# Side-chain edits to an antibody Fv against UPF0342 protein ABC1519

A helical surface that mixes charged, polar and nonpolar side chains poses a chemical problem: a binder must cover the nonpolar patches while compensating the polar groups for the water they lose. The site on UPF0342 protein ABC1519 from *Shouchella clausii* presented such a surface.

Target: MSNAYDKAHELKEALAETQEFKSLYDLHRQIDADDIAKKMLENFRKLQLDLQQKQMQGVQISEEEAQQAQQQFELVSQHELISKLMDAEQRLSVIITDLNKIITEPLERIYGEPPQEQ

Starting Fv: VH: QVQLQQSGPRLVRPSQTLSLTCAISGDSKTFLAATQSWIRQSPSRGLEWLGRTYYGFLWRNDYAVSVKSRITVNPDTSRNQFTLQLNSVTPEDTALYYCARIELYVEDGELRQKHYWGQGTLVTVSS VL: QSALTQPASVSGSPGQSITISCTGTSSDIGSSDEVNWYQQHPDKAPKVLLYEVSKRPSGVSSRFSGSKSGNTASLTISGLQAEDQADYHCSSKTSNGKYVFGGGTKLTVL

The two are predicted to dock like this:
């Protein structure tokens, strides 16, 4: 029987073949070919990363920062390719969450279900 | 089976903030695999989507243009609930308010959906 | 005004099939992969019948089916029953990620 790491590499290959991964990959390729969309997405990604870092550090996001983030989200979501990318991201995140639950199931039998992630 | 239970005031004065809470109970799933929404209904306007909060590698909020300057929808994962705040209300905000949740799950290699709605809260905005 | 147009009312006799239309623009319906249909009985919350145009959640009768052609989505109810008397709403996720609803259709079972 192969070890857990061999099986993890098989899972990686299977994940890359999902329709959700392929859709996300293809949308990124289309956006990279469009200079305007690429810059819009890059700017939005910088904002997302900054907010994520503050959340991990426990730093409270100011009302001004939350409003700026919402304005950027509204701007990028008006672009059809970026709107579709956001949908694909949500769909893929569900799959990743489901796979993570499968991987951690043995721990749930010992310790109970882990706390819900933000 | 998941249930959505709404709470909040039924009468709000003009210019105040309307705050509603939607509690998720039952064999609920993670917030990461779901979209939480607020919808309202009135005789003159029908069903009107107000906004949602959802996760796609980061938390996101998406609001209807008509209310975007006044609305906040927040998840509260520690209490398994989500909230609506609508600032500066007027009588035109009088409506039956619903919370809703769309859960995504994998079945036979495909993403599928389960939809849940709260029972509704009739909110009247008047002096 | 609702962004999506539905007939205000339709009627049918038990056992018949009826179709309710939901029409919008290309950005509201034509390009949308997320057109949903909801049934609402008096004094009750809406209940989903179809999502993503034609997919039925578990527990929804196969008498309910959906389709989309161009800028019009359709809900078809076959084998009409007295319990089908209700309001029916369509919704769609538009090309900019916002959701819109139709004005609703009152179905009367004669």

All structures and binding outcomes were computed predictions, not measurements. Residues were numbered sequentially along each chain. Each mutant was made from, and compared with, the incumbent, the best design up to that point.

## Heavy-chain T30→H and G56→A

Relative to the starting design, this pair seemed to disfavor modeled complex formation. Heavy-chain T30 in CDR-H1 had rested against target Q116, and G56 in CDR-H2 had grazed target E89, Q90 and S93. The mutant could not be placed reliably, so contacts offered no explanation.

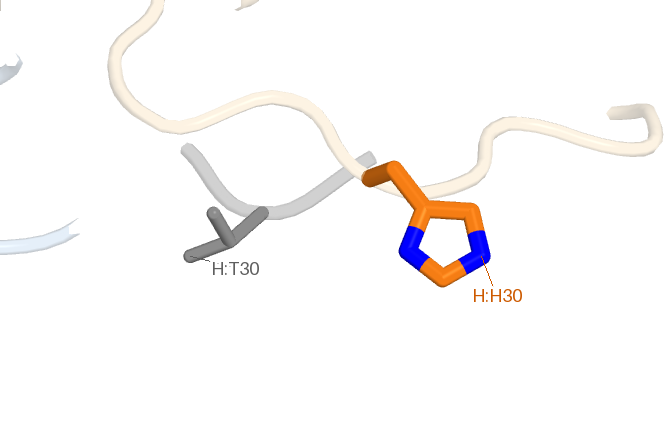
Heavy-chain T30→H with the old binder overlaid on the new pose, the old side chain gray and the new orange; target residues, blue in other close-ups, were too distant to draw. These views use one predicted model apiece and draw its polar contacts as dashes; some don't hold up in repeat predictions, and the text doesn't count them.

## Light-chain N96→S

Bearing N96→S, the binder was predicted to bind with about the same strength. This CDR-L3 asparagine had only brushed target S77, Q78 and S83, and serine still brushed S77 and S83, suggesting little was lost by shortening it. The incumbent was retained.

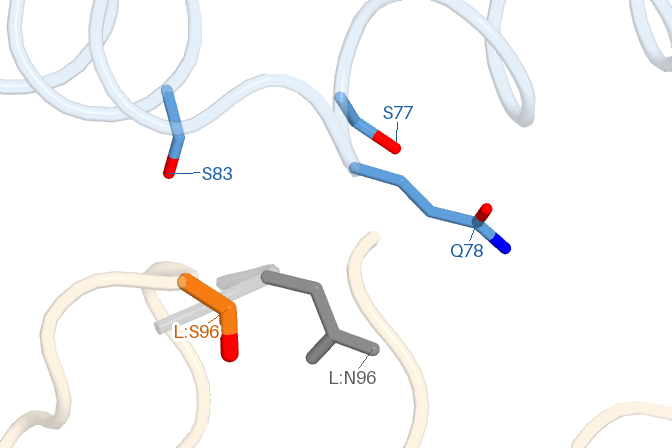
Light-chain N96→S with target S77, Q78 and S83.

## Heavy-chain L111→I

For L111→I, predicted binding was steady, and the edit was not adopted. Both isomers at this CDR-H3 position lay against target E20 and R91. Isoleucine traded target V94 for I95, apparently an even exchange of nonpolar contact.

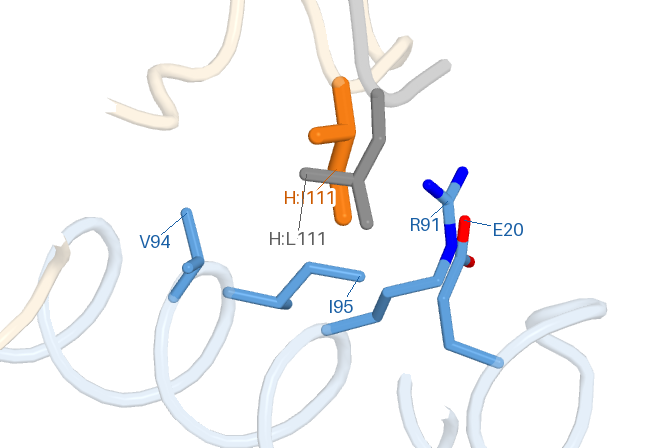
Heavy-chain L111→I with target E20, R91, V94 and I95.

## Heavy-chain L58→N and L111→I

Set against the incumbent, this mutant showed superior computed binding, and both edits were carried forward. In CDR-H2, N58 kept leucine's contact with target Q48 and added a hydrogen bond to it, while I111 again exchanged target V94 for I95. Because L111→I alone had been neutral, the gain pointed to N58, whose amide plausibly suited a glutamine neighbor, although cooperation between the edits remained possible.

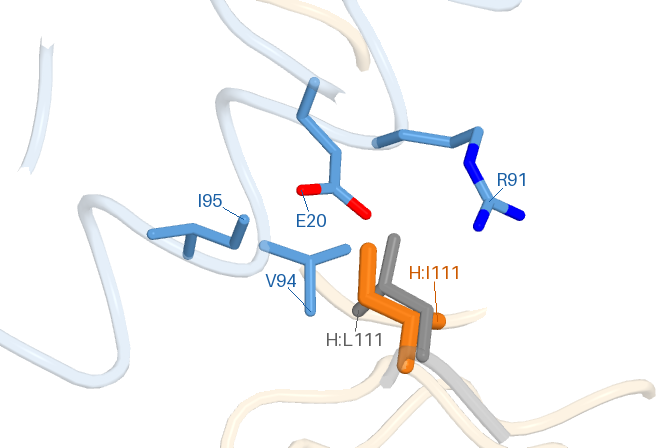
Heavy-chain L111→I in the double mutant, with target E20, R91, V94 and I95.

## Heavy-chain K29→R, R60→Y, L104→F and Y105→E

Given these edits, expected binding was greatly improved, and the mutant became the incumbent. In CDR-H2, R60 had contacted target F73 and M86 and formed a salt bridge with E89, but sat near the like-charged target R45. Y60 instead packed against target F44 and F73 and hydrogen-bonded to R45 and Q48.

In CDR-H1, K29 had lain near another positive charge, target K101, whereas R29 grazed target D98 and Q116. In CDR-H3, F104 covered target Q90 and V94 as leucine had, and position 105 made no persistent contact with either side chain. Relief of repulsion and aromatic packing may have helped, but no single edit could be credited.

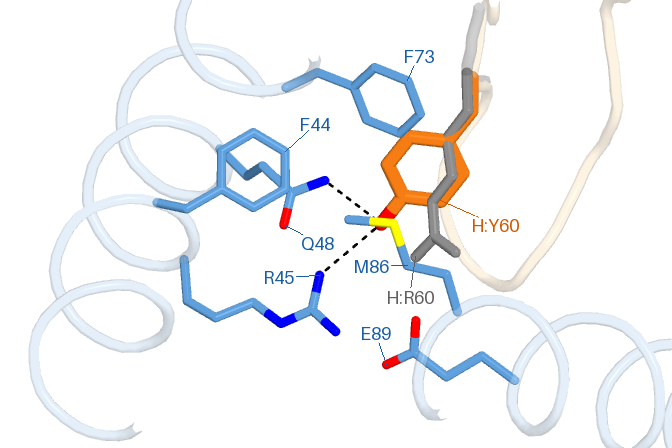
Heavy-chain R60→Y with target F44, R45, Q48, F73, M86 and E89.

## Heavy-chain T35→D, Y55→H and N61→Y with light-chain S95→H

These edits compromised predicted affinity and were discarded. Heavy-chain D35 lost threonine's hydrogen bond to target Q90, and H55 lost tyrosine's packing and backbone hydrogen bond with target S93. Heavy-chain Y61 preserved a backbone bond to target Q70, while light-chain H95 preserved contacts with target E80 and S83. The losses at Q90 and S93 offered a plausible, though unisolated, cause.

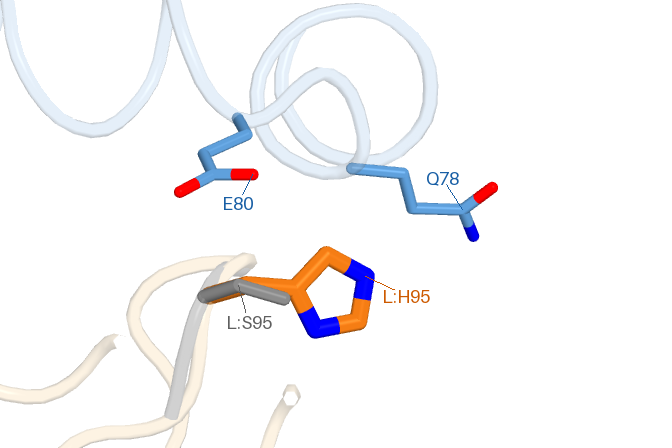
Light-chain S95→H with target Q78 and E80.

## Heavy-chain Y54→Q with light-chain N96→S

Relative to the incumbent, this pair appeared to disfavor complex formation in the model. Heavy-chain Q54 kept tyrosine's contact with target Q90 and added a hydrogen bond to D87. Light-chain S96 exchanged packing against target Q78 for a backbone bond to S83. Meanwhile, heavy-chain Y55 lost its hold on target S93, so the new bonds may not have repaid the disturbance nearby.

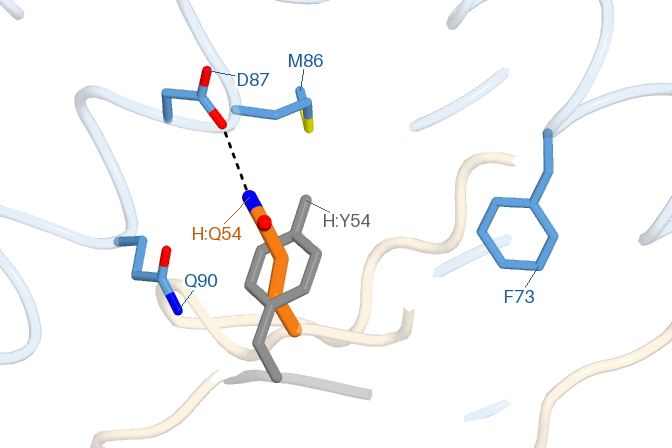
Heavy-chain Y54→Q with target F73, M86, D87 and Q90.

## Heavy-chain W59→L

Bearing W59→L, the binder was predicted to bind slightly less strongly. Neither residue touched the target consistently, yet heavy-chain Y55 lost its contacts with target S93, and heavy-chain F57 its contact with target I96. Tryptophan may have supported CDR-H2 indirectly.

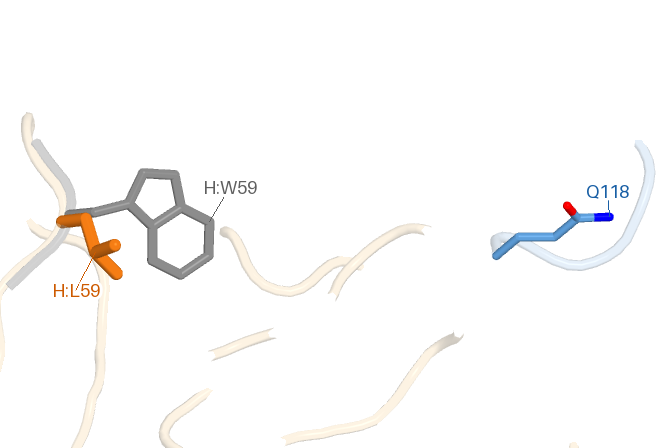
Heavy-chain W59→L with target Q118.

## Heavy-chain Y60→R

For this reversion, modeled binding was essentially steady, and Y60 stayed. Arginine gave up packing against target F44 and hydrogen bonds to R45 and Q48. It kept target F73 and recovered the E89 salt bridge and M86 contacts, at the price of approaching R45. The two arrangements appeared comparable, suggesting that the earlier large gain did not depend on tyrosine.

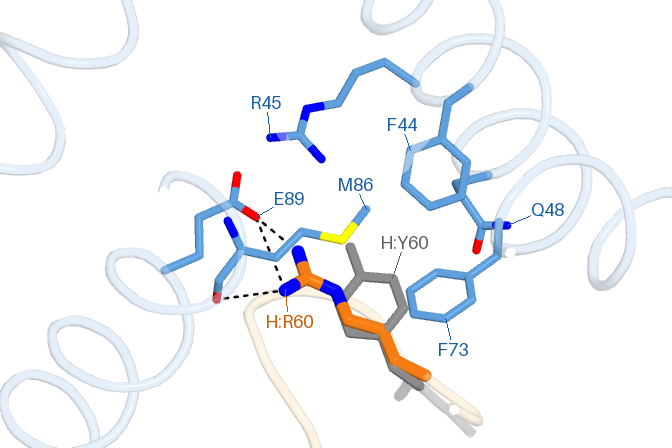
Heavy-chain Y60→R with target F44, R45, Q48, F73, M86 and E89.

## Heavy-chain R52→H and N61→T with light-chain K93→H and N96→Q

Given these edits, expected binding was diminished. Light-chain K93 had formed a salt bridge with target D87, which the shorter, mostly neutral histidine scarcely reached. Light-chain Q96 loosened the contact with target Q78. Heavy-chain H52 lost a marginal contact with target Q90, while T61 kept the backbone bond to target Q70. The broken salt bridge was a likely contributor but was not tested alone.

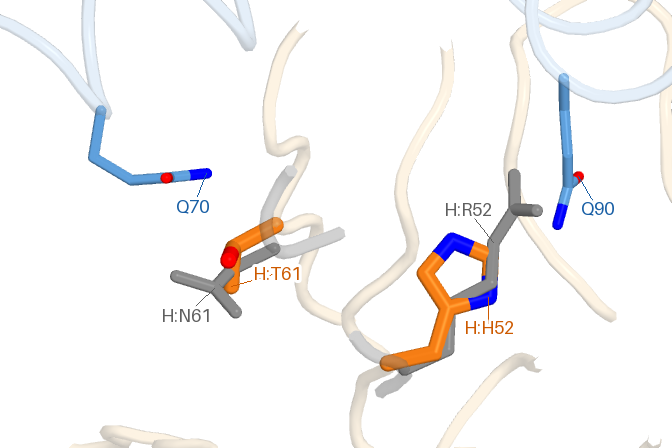
Heavy-chain N61→T and R52→H with target Q70 and Q90.

## Heavy-chain T30→S, N58→L, Y60→R and I111→L

This combination compromised computed affinity. S30 lost threonine's hydrogen bond to target E117, and L111 held target R91 and V94 but released E20 and I95. R60 again paired with target E89, and L58 packed against target Q48, which N58 by then only grazed. Exchanges at positions 60 and 111 had each been neutral alone, so the cost may have come from the other edits or from their combination.

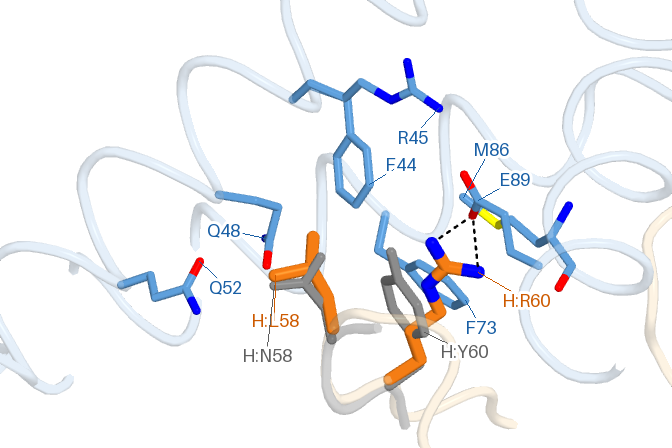
Heavy-chain Y60→R and N58→L with target F44, R45, Q48, Q52, F73, M86 and E89.

## Heavy-chain L32→N, F57→W, N61→T and I111→K

Set against the incumbent, this mutant showed inferior predicted binding. K111 gained a salt bridge with target E20 but surrendered isoleucine's packing against R91, V94 and I95. W57 retained phenylalanine's contacts with target E89, L92, S93 and I96, while heavy-chain T61 retained its backbone bond and position 32 remained peripheral. Lost nonpolar packing may have outweighed the new charge pair, although the edits were not separated.

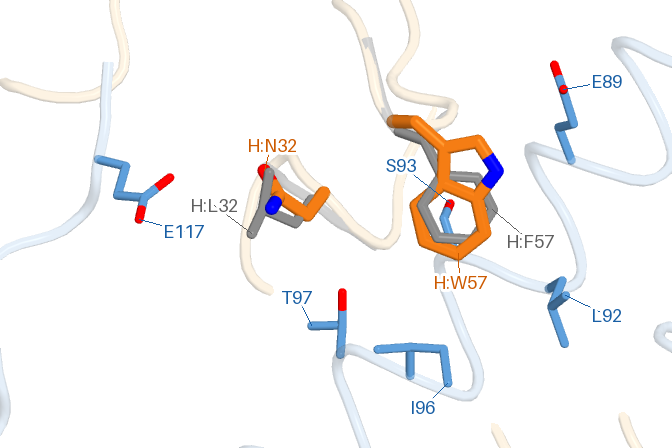
Heavy-chain F57→W and L32→N with target E89, L92, S93, I96, T97 and E117.

## Light-chain E52→W

Relative to the incumbent, E52→W seemed to leave modeled complex formation unaffected and was not adopted. This CDR-L2 glutamate had formed a salt bridge with target R91. Tryptophan packed against the same arginine, its broad ring perhaps compensating for the lost charge pair.

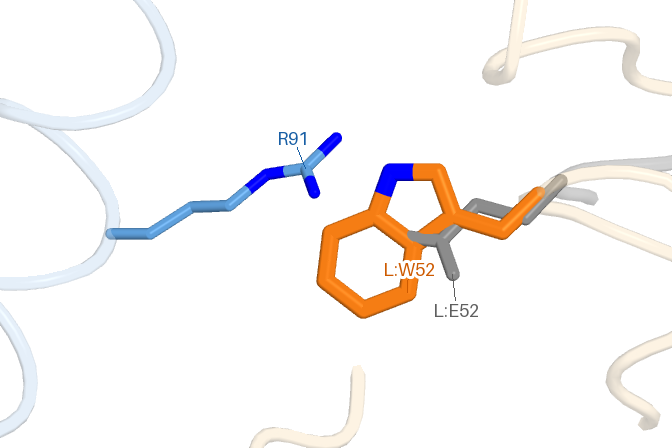
Light-chain E52→W with target R91.

## Heavy-chain A33→K

Bearing A33→K, the binder was predicted to bind more strongly and became the incumbent. This CDR-H1 alanine had scarcely reached target V94. Lysine lay along target V94, T97 and D98 and formed a salt bridge with D98, while heavy-chain L32 settled against target T97. Lysine's long hydrocarbon stem and charged tip probably suited this helix, adding contacts without sacrificing others.

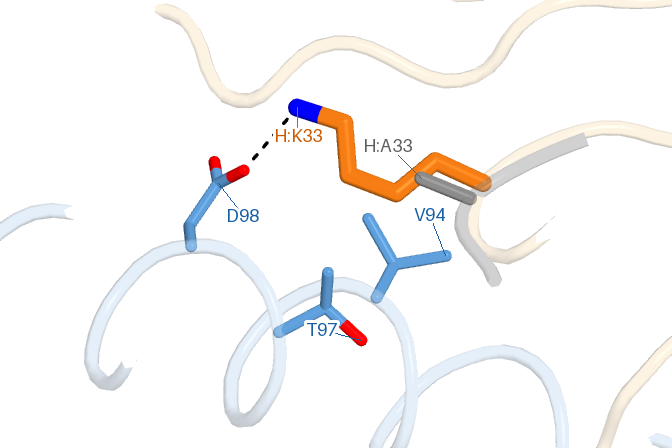
Heavy-chain A33→K with target V94, T97 and D98.

## Heavy-chain G56→L

For G56→L, predicted binding was much lower. Leucine pressed against target E89 and Q90, which glycine had only skimmed, but heavy-chain K33 lost its salt bridge with target D98, and heavy-chain L32 left target T97. A side chain here may have displaced the binder or strained CDR-H2, consistent with the earlier mutant containing G56→A.

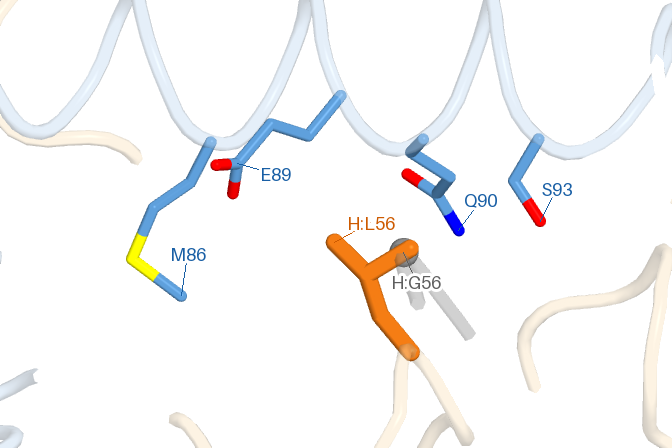
Heavy-chain G56→L with target M86, E89, Q90 and S93.

## The retained edits

The best design carried heavy-chain K29→R, A33→K, L58→N, R60→Y, L104→F, Y105→E and L111→I, with an unchanged light chain. It was predicted to bind far better than the starting Fv, through a confidently modeled interface.

Final Fv: VH: QVQLQQSGPRLVRPSQTLSLTCAISGDSRTFLKATQSWIRQSPSRGLEWLGRTYYGFNWYNDYAVSVKSRITVNPDTSRNQFTLQLNSVTPEDTALYYCARIEFEVEDGEIRQKHYWGQGTLVTVSS VL: QSALTQPASVSGSPGQSITISCTGTSSDIGSSDEVNWYQQHPDKAPKVLLYEVSKRPSGVSSRFSGSKSGNTASLTISGLQAEDQADYHCSSKTSNGKYVFGGGTKLTVL

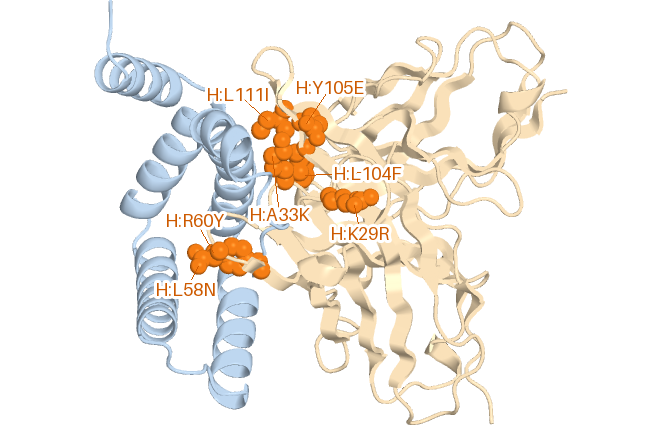
The final complex, with the target pale blue, the binder pale orange and side chains differing from the start as orange spheres.

## What the predictions favored

The predictions favored nonpolar coverage of the target helix from E89 to I96, supplied by aromatic heavy-chain Y54, Y55, F57 and F104 and aliphatic I111. Polar partners bordered this core: heavy-chain K33 for target D98, heavy-chain T35 for target Q90, and light-chain K93 for target D87. Asparagine appeared preferable to leucine at heavy-chain 58. Heavy-chain 60 accepted tyrosine or arginine, and light-chain 52 accepted glutamate or tryptophan.

The clearest change to avoid was added bulk at heavy-chain G56, and replacing heavy-chain W59 with leucine carried a slight predicted cost. Combined edits argued more tentatively against lysine at heavy-chain 111, smaller polar replacements for heavy-chain Y54 and Y55, and loss of the bonds to target Q90 and D87.